# Changing an antibody Fv against ClpS

The target was the ATP-dependent Clp protease adaptor protein ClpS from Gammaproteobacteria.

Target sequence: MNFVVYVLESFFAMAPEVAQRIMLEIHNKGEGICGVFSKQIAETKVTCVNDFSKENQHPLICTMQKE

Starting Fv, numbered sequentially along each chain: VH: QVQLVQSGAEVKKPGSSVKVSCKASGGNFSKDSFGWVRQAPGQGLEWVGSVITAIDLTNYARKFQGRVTITADKSSNIAYMELTSLRFEDTAVYYCARIGRNVDPFGNNIPGGGLDVWGQGTTVTVSS VL: QSALTQPPSASGSPGQSVTISCTGTYNDVRYMYYISWYQQHAGKVPKLMIFEVSKRASGVPDRFSGSKSGNTASLTVSGLQAEDEADYYCSSFSVASIRGVFGGGTKLTVL

The two are predicted to dock like this:
Amino acid sequence: MNFVVYVLESFFAMAPEVAQRIMLEIHNKGEGICGVFSKQIAETKVTCVNDFSKENQHPLICTMQKE
Amino acid sequence: QVQLVQSGAEVKKPGSSVKVSCKASGGNFSKDSFGWVRQAPGQGLEWVGSVITAIDLTNYARKFQGRVTITADKSSNIAYMELTSLRFEDTAVYYCARIGRNVDPFGNNIPGGGLDVWGQGTTVTVSS
Amino acid sequence: QSALTQPPSASGSPGQSVTISCTGTYNDVRYMYYISWYQQHAGKVPKLMIFEVSKRASGVPDRFSGSKSGNTASLTVSGLQAEDEADYYCSSFSVASIRGVFGGGTKLTVL
């Protein structure tokens, strides 16, 4: 819970109340949309979030798809 | 402005433990992240470990894994570093420092802005 | 985490420029952005000079500059002054592991 909120605030610049709402959406629905970015920025955010989660033994996974 | 004041010098015997405190004033302790760095006499800077205070997330340099514990007490604004099973080579000055936050080119706001505020250092001497 | 290699010493005369290198594994974008440089005068606490490769810390004169190329980060001190005589350390910080590493340090002598 706190880990996911930290990731959303830090890597996606979400306000605390937005981060908590998206965290609950991820918890309840299994996923949540964090934003739309250029390809390069999206790739970097996906890599950073996944590495941060892995290094801290958390199951959170970030993916990207083309719009 | 953030200031970091550390506990006083300590003389310890091999095999014992030391706990160094780092009191923060000015700023937002619960939102900050802190690193611990040591320097043996005549030697360079060496990373010990860190804490993201907001989520109590710690990481230790591999050399110290199993012997170091870093904590942060949000109620007192004090960070601690405890090192156990002390050896002669643990003789050093131990620094706490704030890990600065900055918005990077990718829009991340994370503790990657360098050690921007340093404590005065705590000399730990391990001798028999 | 990568080992960081610095020359043990560097020197220059007043008014000249000196560049100190810091070589490591910088092929990961995350590590390439979180390179810092610290100045330490004898008997003093370290001071942050440069962060995120090339950004100057508050109060640091613009004669201090940072750059990178490939696996090497560089600190350049232009218009060398006597007070620049100090030890200089590079550092790389991983935001994934919230863990850093320091180079071995470079003693800068002003001749």

All structures and binding effects here were computed rather than measured, and may be mistaken.

## Mutant 1

What heavy-chain L57R and N109P with light-chain R30K did, basically, was reduce predicted binding. In the baseline, heavy-chain Leu57 lay against target Phe52 and Asn56, heavy-chain Asn109 shared a backbone hydrogen bond with target Ser10, and light-chain Arg30 formed a salt bridge with target Asp51. The mutant could not be placed reliably. Proline lacks a backbone NH, a possible cause.

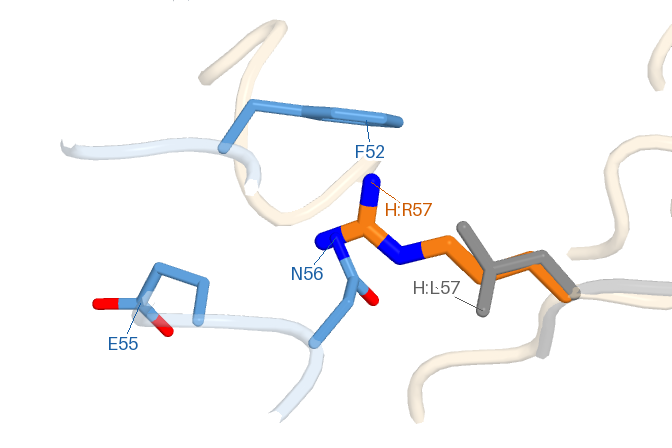
Heavy-chain L57R overlaid on the baseline pose near target Phe52, Glu55 and Asn56, with the old side chain gray, the new orange and target residues blue. Only one of the repeated predictions is pictured each time, with dashes for its possible hydrogen bonds; the description keeps to bonds found in a majority of the models.

## Mutant 2

According to the prediction, heavy-chain F106N and G107W with light-chain R30L bound much like the baseline. The tryptophan covered target Phe11, Thr44, Lys45 and Cys48, but the Asp51 salt bridge disappeared, as did hydrogen bonds from heavy-chain Asn108 and Asn109. Gains and losses may have cancelled.

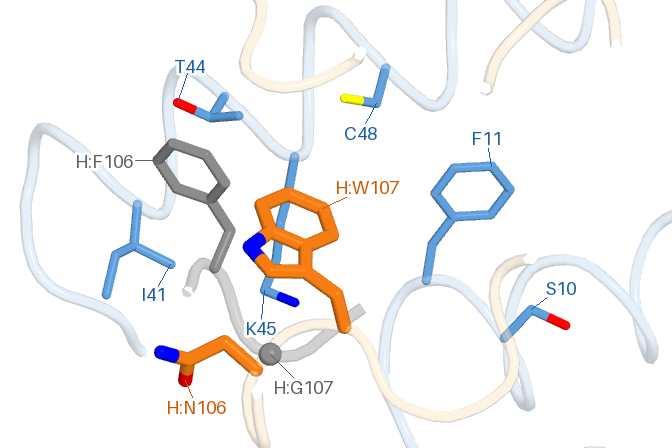
Heavy-chain G107W and F106N near target Phe11, Thr44, Lys45 and Cys48.

## Mutant 3

Heavy-chain I55L with light-chain S97N barely moved predicted binding. Leucine in CDR-H2 added target Phe3 and Phe52 to isoleucine's partners, Asn2 and Tyr6, while the asparagine hydrogen-bonded to target Glu55. Heavy-chain Leu57 left Phe52, however, so some packing simply changed hands.

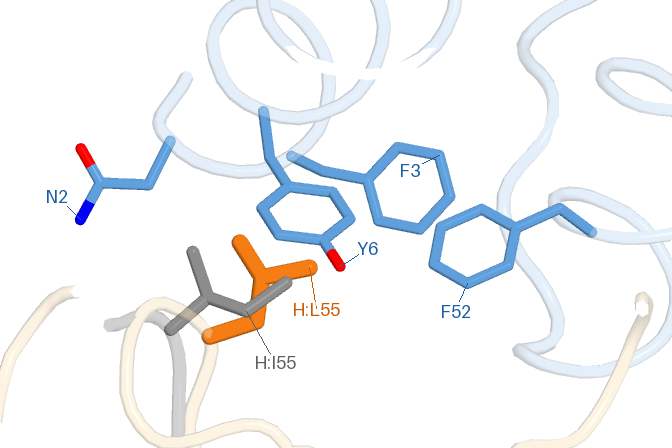
Heavy-chain I55L near target Asn2, Phe3, Tyr6 and Phe52.

## Mutant 4

Heavy-chain F106E and N109T reduced predicted binding. These CDR-H3 positions had made backbone hydrogen bonds to target Lys45 and Ser10. No dependable pose emerged, though a charge may have been unwelcome where phenylalanine had rested on target Thr44.

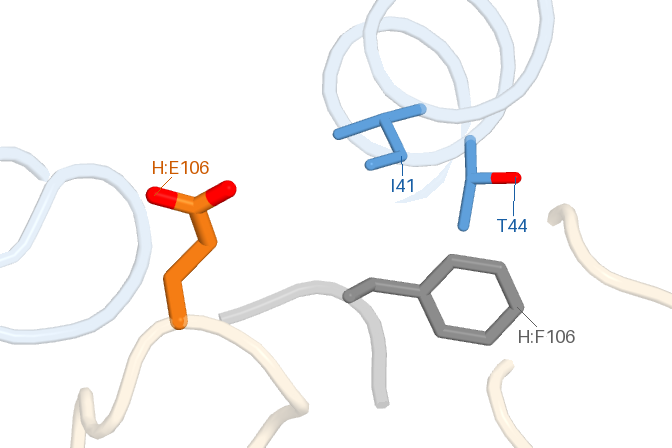
Heavy-chain F106E overlaid on the baseline pose near target Ile41 and Thr44.

## Mutant 5

The mutant with heavy-chain I52D, N59S, F106Y and I110S was predicted to bind worse than the baseline. Its pose was uncertain. Heavy-chain Ile52 had nestled against target Tyr6 and Phe52, and Ile110 against target Ser10 and Phe11. Putting aspartate between aromatic rings was plausibly costly.

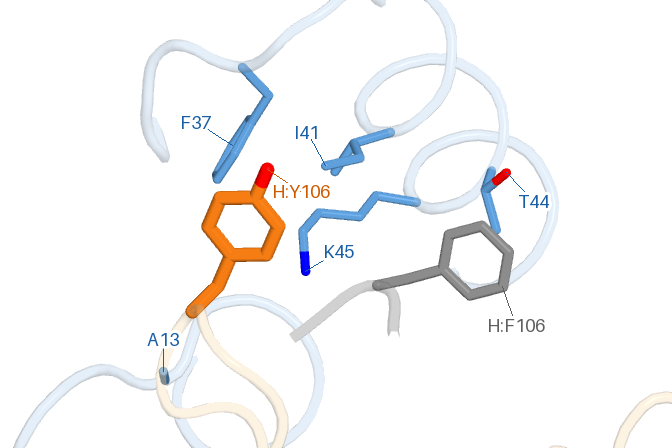
Heavy-chain F106Y overlaid on the baseline pose near target Ile41, Thr44 and Lys45.

## Mutant 6

Heavy-chain F106V, N109K and I110T with light-chain R30K left modelled binding about level. The valine met target Ile41 and the threonine retained Phe11. The heavy-chain lysine kept the Ser10 backbone bond, which needs no particular side chain, and the light-chain lysine kept the Asp51 salt bridge.

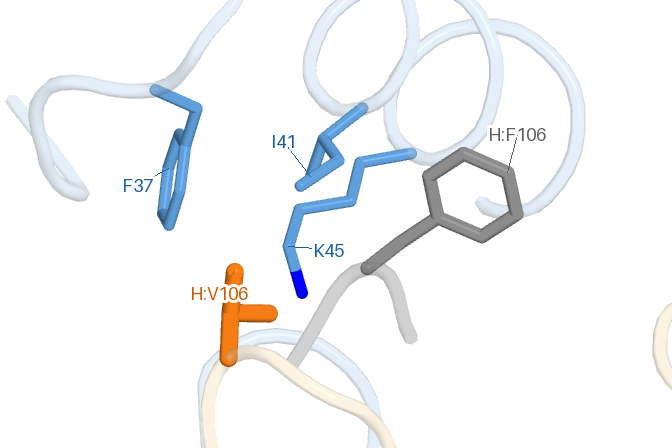
Heavy-chain F106V near target Phe37, Ile41 and Lys45, with the baseline overlaid on the new pose.

## Mutant 7

What heavy-chain L57P, R101L and P111H with light-chain I98M did was leave predicted binding roughly as it was. The proline and methionine lost hold of target Phe52, and the leucine made no lasting contact. Perhaps in compensation, the histidine hydrogen-bonded to target Tyr6, and heavy-chain Lys31 paired with target Glu9.

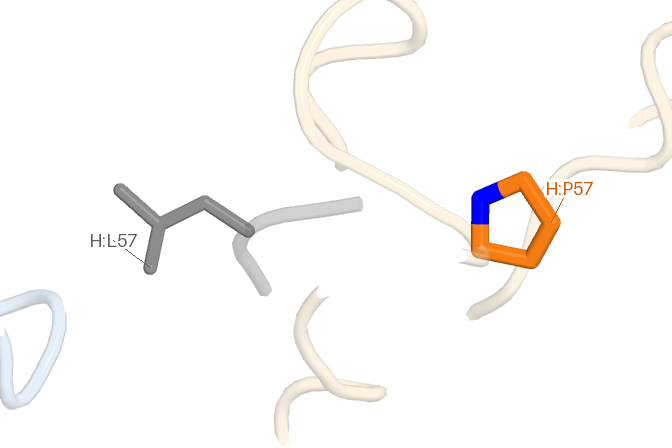
Heavy-chain L57P, with the baseline overlaid on the new pose and no target residue close enough to draw.

## Mutant 8

According to the prediction, heavy-chain I52Y with light-chain A96K bound worse than the baseline. The alanine had sat against target Asp51, so lysine offered a complementary charge, but no trustworthy pose resulted. Either larger side chain may have crowded the region around target Phe52.

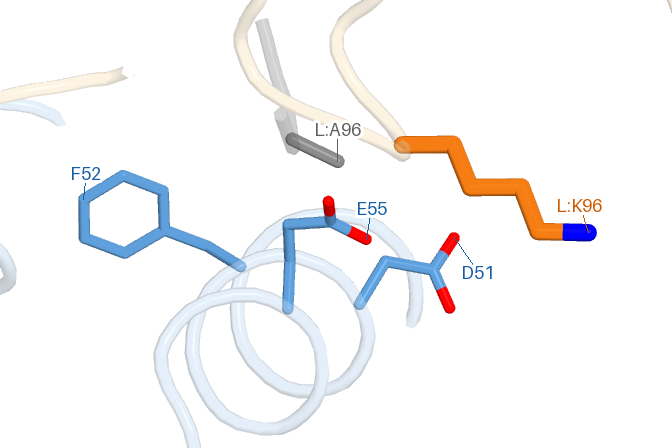
Light-chain A96K near target Asp51, Phe52 and Glu55.

## Mutant 9

Heavy-chain K31R, F106G and G107N pushed predicted binding upward, and all were carried forward. Where lysine had made no stable contact, arginine in CDR-H1 formed a salt bridge with target Glu9 and lay against Met1. Heavy-chain Ala54 also gained a backbone bond to Met1. The glycine preserved the backbone bond to target Lys45, and the asparagine reached Ala13. These new anchors apparently outweighed some lost packing, though no change was tested alone.

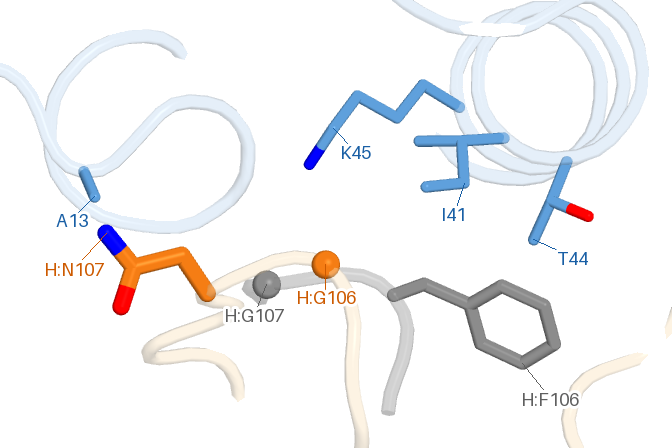
Heavy-chain F106G and G107N near target Ala13, Ile41, Thr44 and Lys45.

## Mutant 10

Heavy-chain R31P and N107D sharply reduced predicted binding. No credible pose remained. Proline could not reproduce arginine's salt bridge to target Glu9, and aspartate brought a charge to the position beside target Ala13. Either could have been responsible.

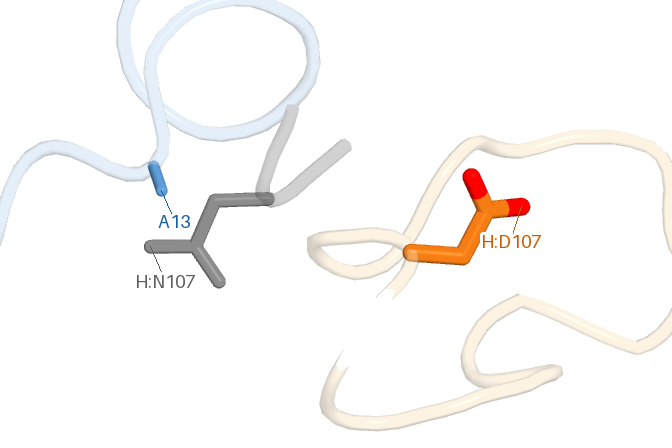
Heavy-chain N107D overlaid on the baseline pose near target Ala13.

## Mutant 11

The heavy-chain I55L and I110Y mutant was predicted to bind about as well as the baseline. Leucine again reached target Phe52. Tyrosine stayed on target Phe11 and made a backbone bond with Ser10, but it and heavy-chain Asn109 stopped packing against that serine.

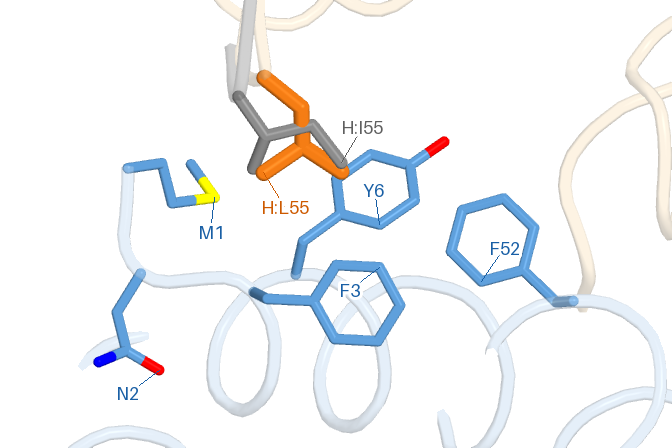
Heavy-chain I55L near target Met1, Phe3, Tyr6 and Phe52.

## Mutant 12

Heavy-chain I55L, N102V and I110Y with light-chain Y33D pushed predicted binding upward, giving a new baseline. The leucine and tyrosine behaved much as in mutant 11, except that tyrosine now also packed against target Ser10. The comparison pointed to N102V, Y33D or both. Neither position held a steady contact before or after, so the effect may have come through loop shape.

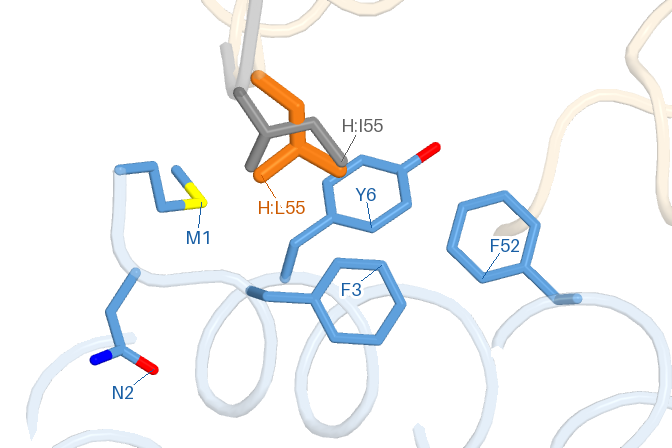
Heavy-chain I55L beside target Met1, Asn2, Phe3, Tyr6 and Phe52.

## Mutant 13

What heavy-chain N108Y and Y110W with light-chain S97T and I98S did was reduce predicted binding. The tyrosine traded a hydrogen bond to target Lys45 for contact with Ala13. The tryptophan touched target Phe11 and Cys48, but both it and heavy-chain Asn109 lacked the earlier backbone bonds to Ser10. CDR-L3 also loosened from target Glu55 and Phe52. New packing apparently could not repay these losses.

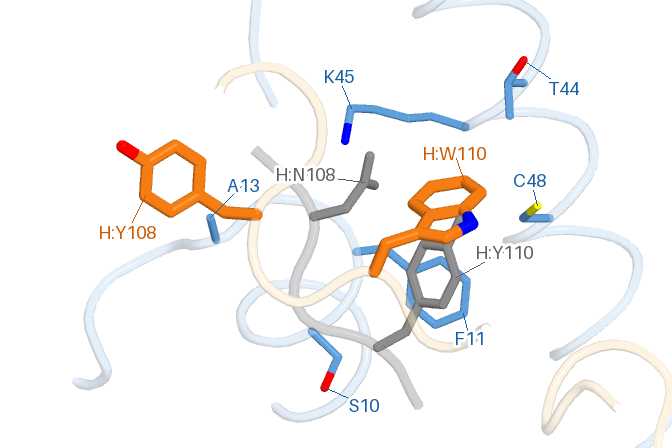
Heavy-chain Y110W and N108Y near target Ser10, Phe11, Ala13, Lys45 and Cys48.

## Mutant 14

According to the prediction, heavy-chain R31M with light-chain A96S bound worse than the baseline. Serine kept alanine's contact with target Asp51. The methionine still touched target Met1 but, being uncharged, gave up the Glu9 salt bridge, the likeliest cost. Heavy-chain Leu55 also slipped off Met1.

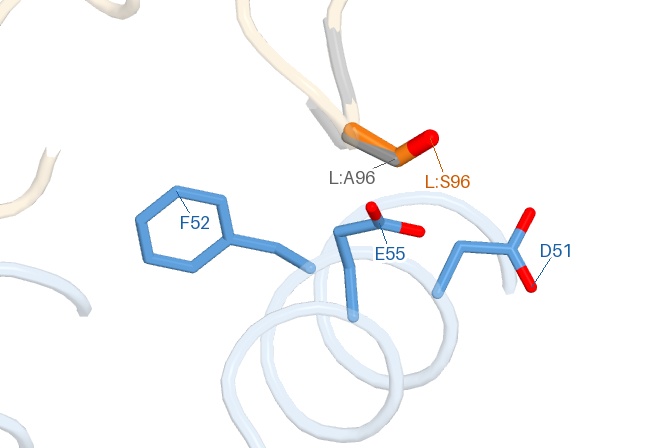
Light-chain A96S near target Asp51, Phe52 and Glu55.

## Mutant 15

Heavy-chain S33A and D104N raised predicted binding, and both were kept. The serine had only grazed target Tyr6, and neither new residue made a lasting contact, so contacts did not explain the gain. Removing a negative charge might have suited this acidic target.

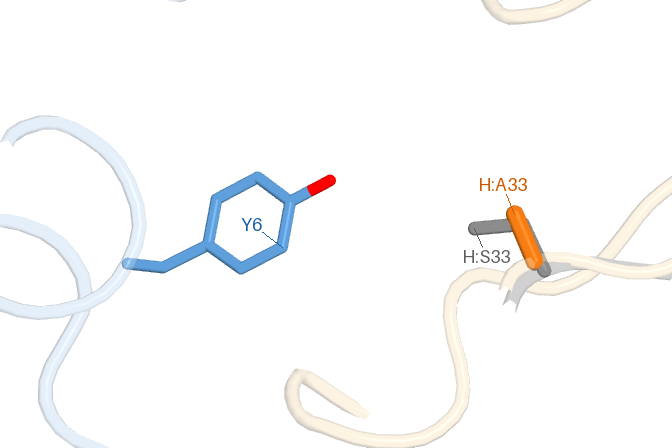
Heavy-chain S33A near target Tyr6.

## Mutant 16

Heavy-chain Y110L with light-chain I98F greatly reduced predicted binding. Phenylalanine stayed on target Phe52, while leucine met Phe11 and Cys48 but lost tyrosine's backbone bond to Ser10. Backbone bonds from heavy-chain Gly106 to target Lys45 and heavy-chain Asn107 to target Ala13 also vanished, suggesting that CDR-H3 had shifted.

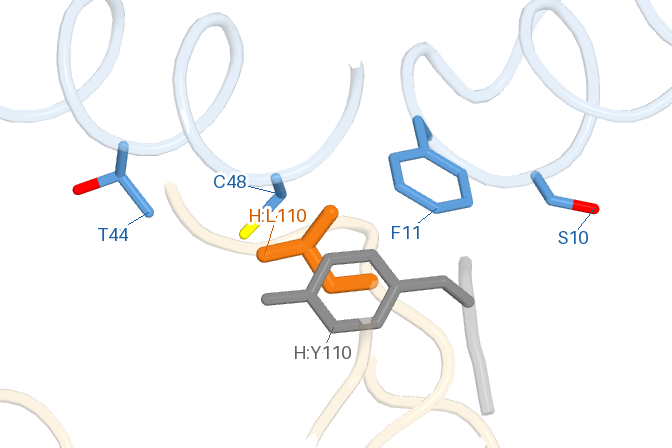
Heavy-chain Y110L near target Ser10, Phe11, Thr44 and Cys48.

## Mutant 17

The mutant with heavy-chain T53V and light-chain I35L was predicted to bind better and became the baseline. Neither position steadily touched the target before or after. Better internal support for CDR-H2 or CDR-L1 was possible, but the contacts offered no explanation.

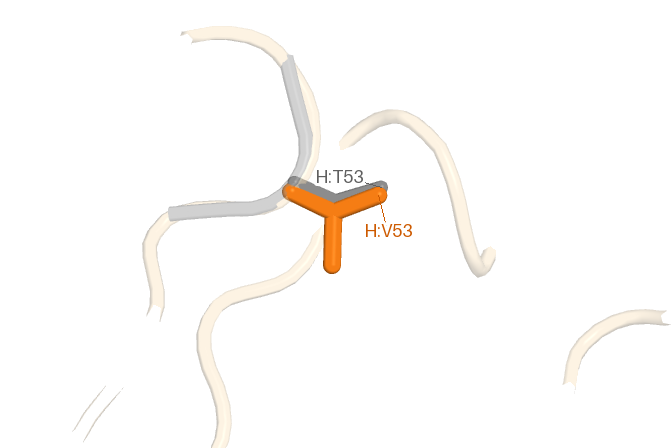
Heavy-chain T53V, with no target residue close enough to draw.

## Mutant 18

Heavy-chain R31I, L57F and G106S with light-chain S97K pushed predicted binding downward. The phenylalanine added contact with target Glu55, the lysine formed a salt bridge to it, and the serine reached target Ile41. However, the isoleucine lost target Glu9 and scarcely reached Met1, while heavy-chain Asn107 left target Phe37. The new salt bridge seemingly could not make up for these losses.

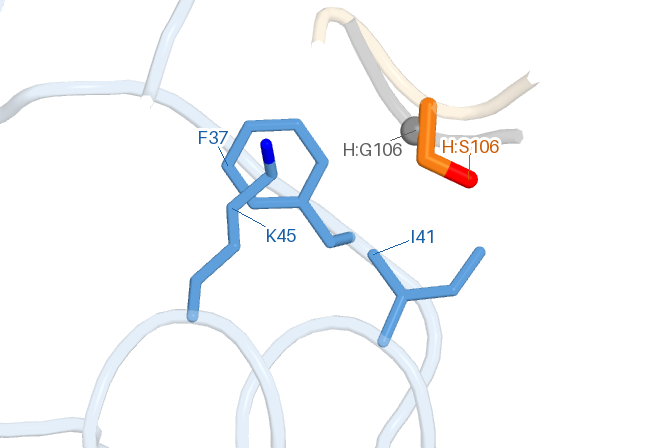
Heavy-chain G106S near target Phe37, Ile41 and Lys45.

## What the predictions favored

Mutant 17 was the best design, with a confidently modelled interface and far better predicted binding than the start. It carried heavy-chain K31R, S33A, T53V, I55L, N102V, D104N, F106G, G107N and I110Y, plus light-chain Y33D and I35L.

Final sequence: VH: QVQLVQSGAEVKKPGSSVKVSCKASGGNFSRDAFGWVRQAPGQGLEWVGSVIVALDLTNYARKFQGRVTITADKSSNIAYMELTSLRFEDTAVYYCARIGRVVNPGNNNYPGGGLDVWGQGTTVTVSS VL: QSALTQPPSASGSPGQSVTISCTGTYNDVRYMDYLSWYQQHAGKVPKLMIFEVSKRASGVPDRFSGSKSGNTASLTVSGLQAEDEADYYCSSFSVASIRGVFGGGTKLTVL

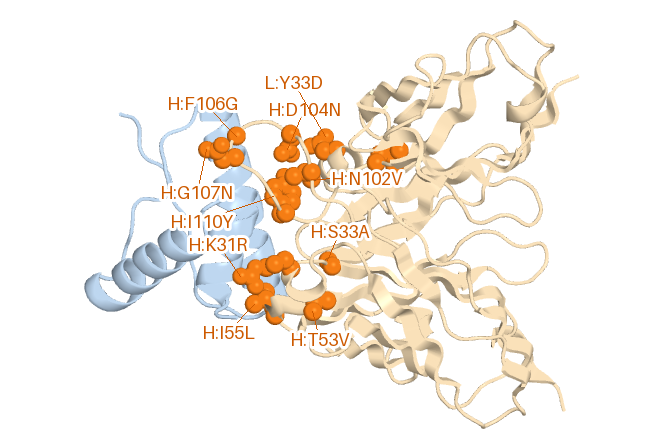
The final complex, with the target pale blue, the binder pale orange and changed side chains as orange spheres.

The predictions favored arginine at heavy-chain 31, facing target Glu9 and Met1. Aliphatic residues at heavy-chain 52 and 55 and light-chain 98 suited the target's aromatic patch of Phe3, Tyr6 and Phe52. In CDR-H3, Gly106, Asn107, Asn108, Asn109 and Tyr110 supplied mostly backbone hydrogen bonds to target Ser10, Ala13 and Lys45, with the tyrosine covering Phe11. Small light-chain Ala96 and Ser97 fitted against target Asp51 and Glu55, and modest changes outside the direct contacts also helped.

The predictions disfavored mutants that replaced heavy-chain Arg31 with an uncharged residue, put charge or bulk at heavy-chain 52, introduced acids at heavy-chain 106 or 107, or traded CDR-H3 hydrogen bonds for more packing. Because changes always came in groups, each single-position preference remained an inference.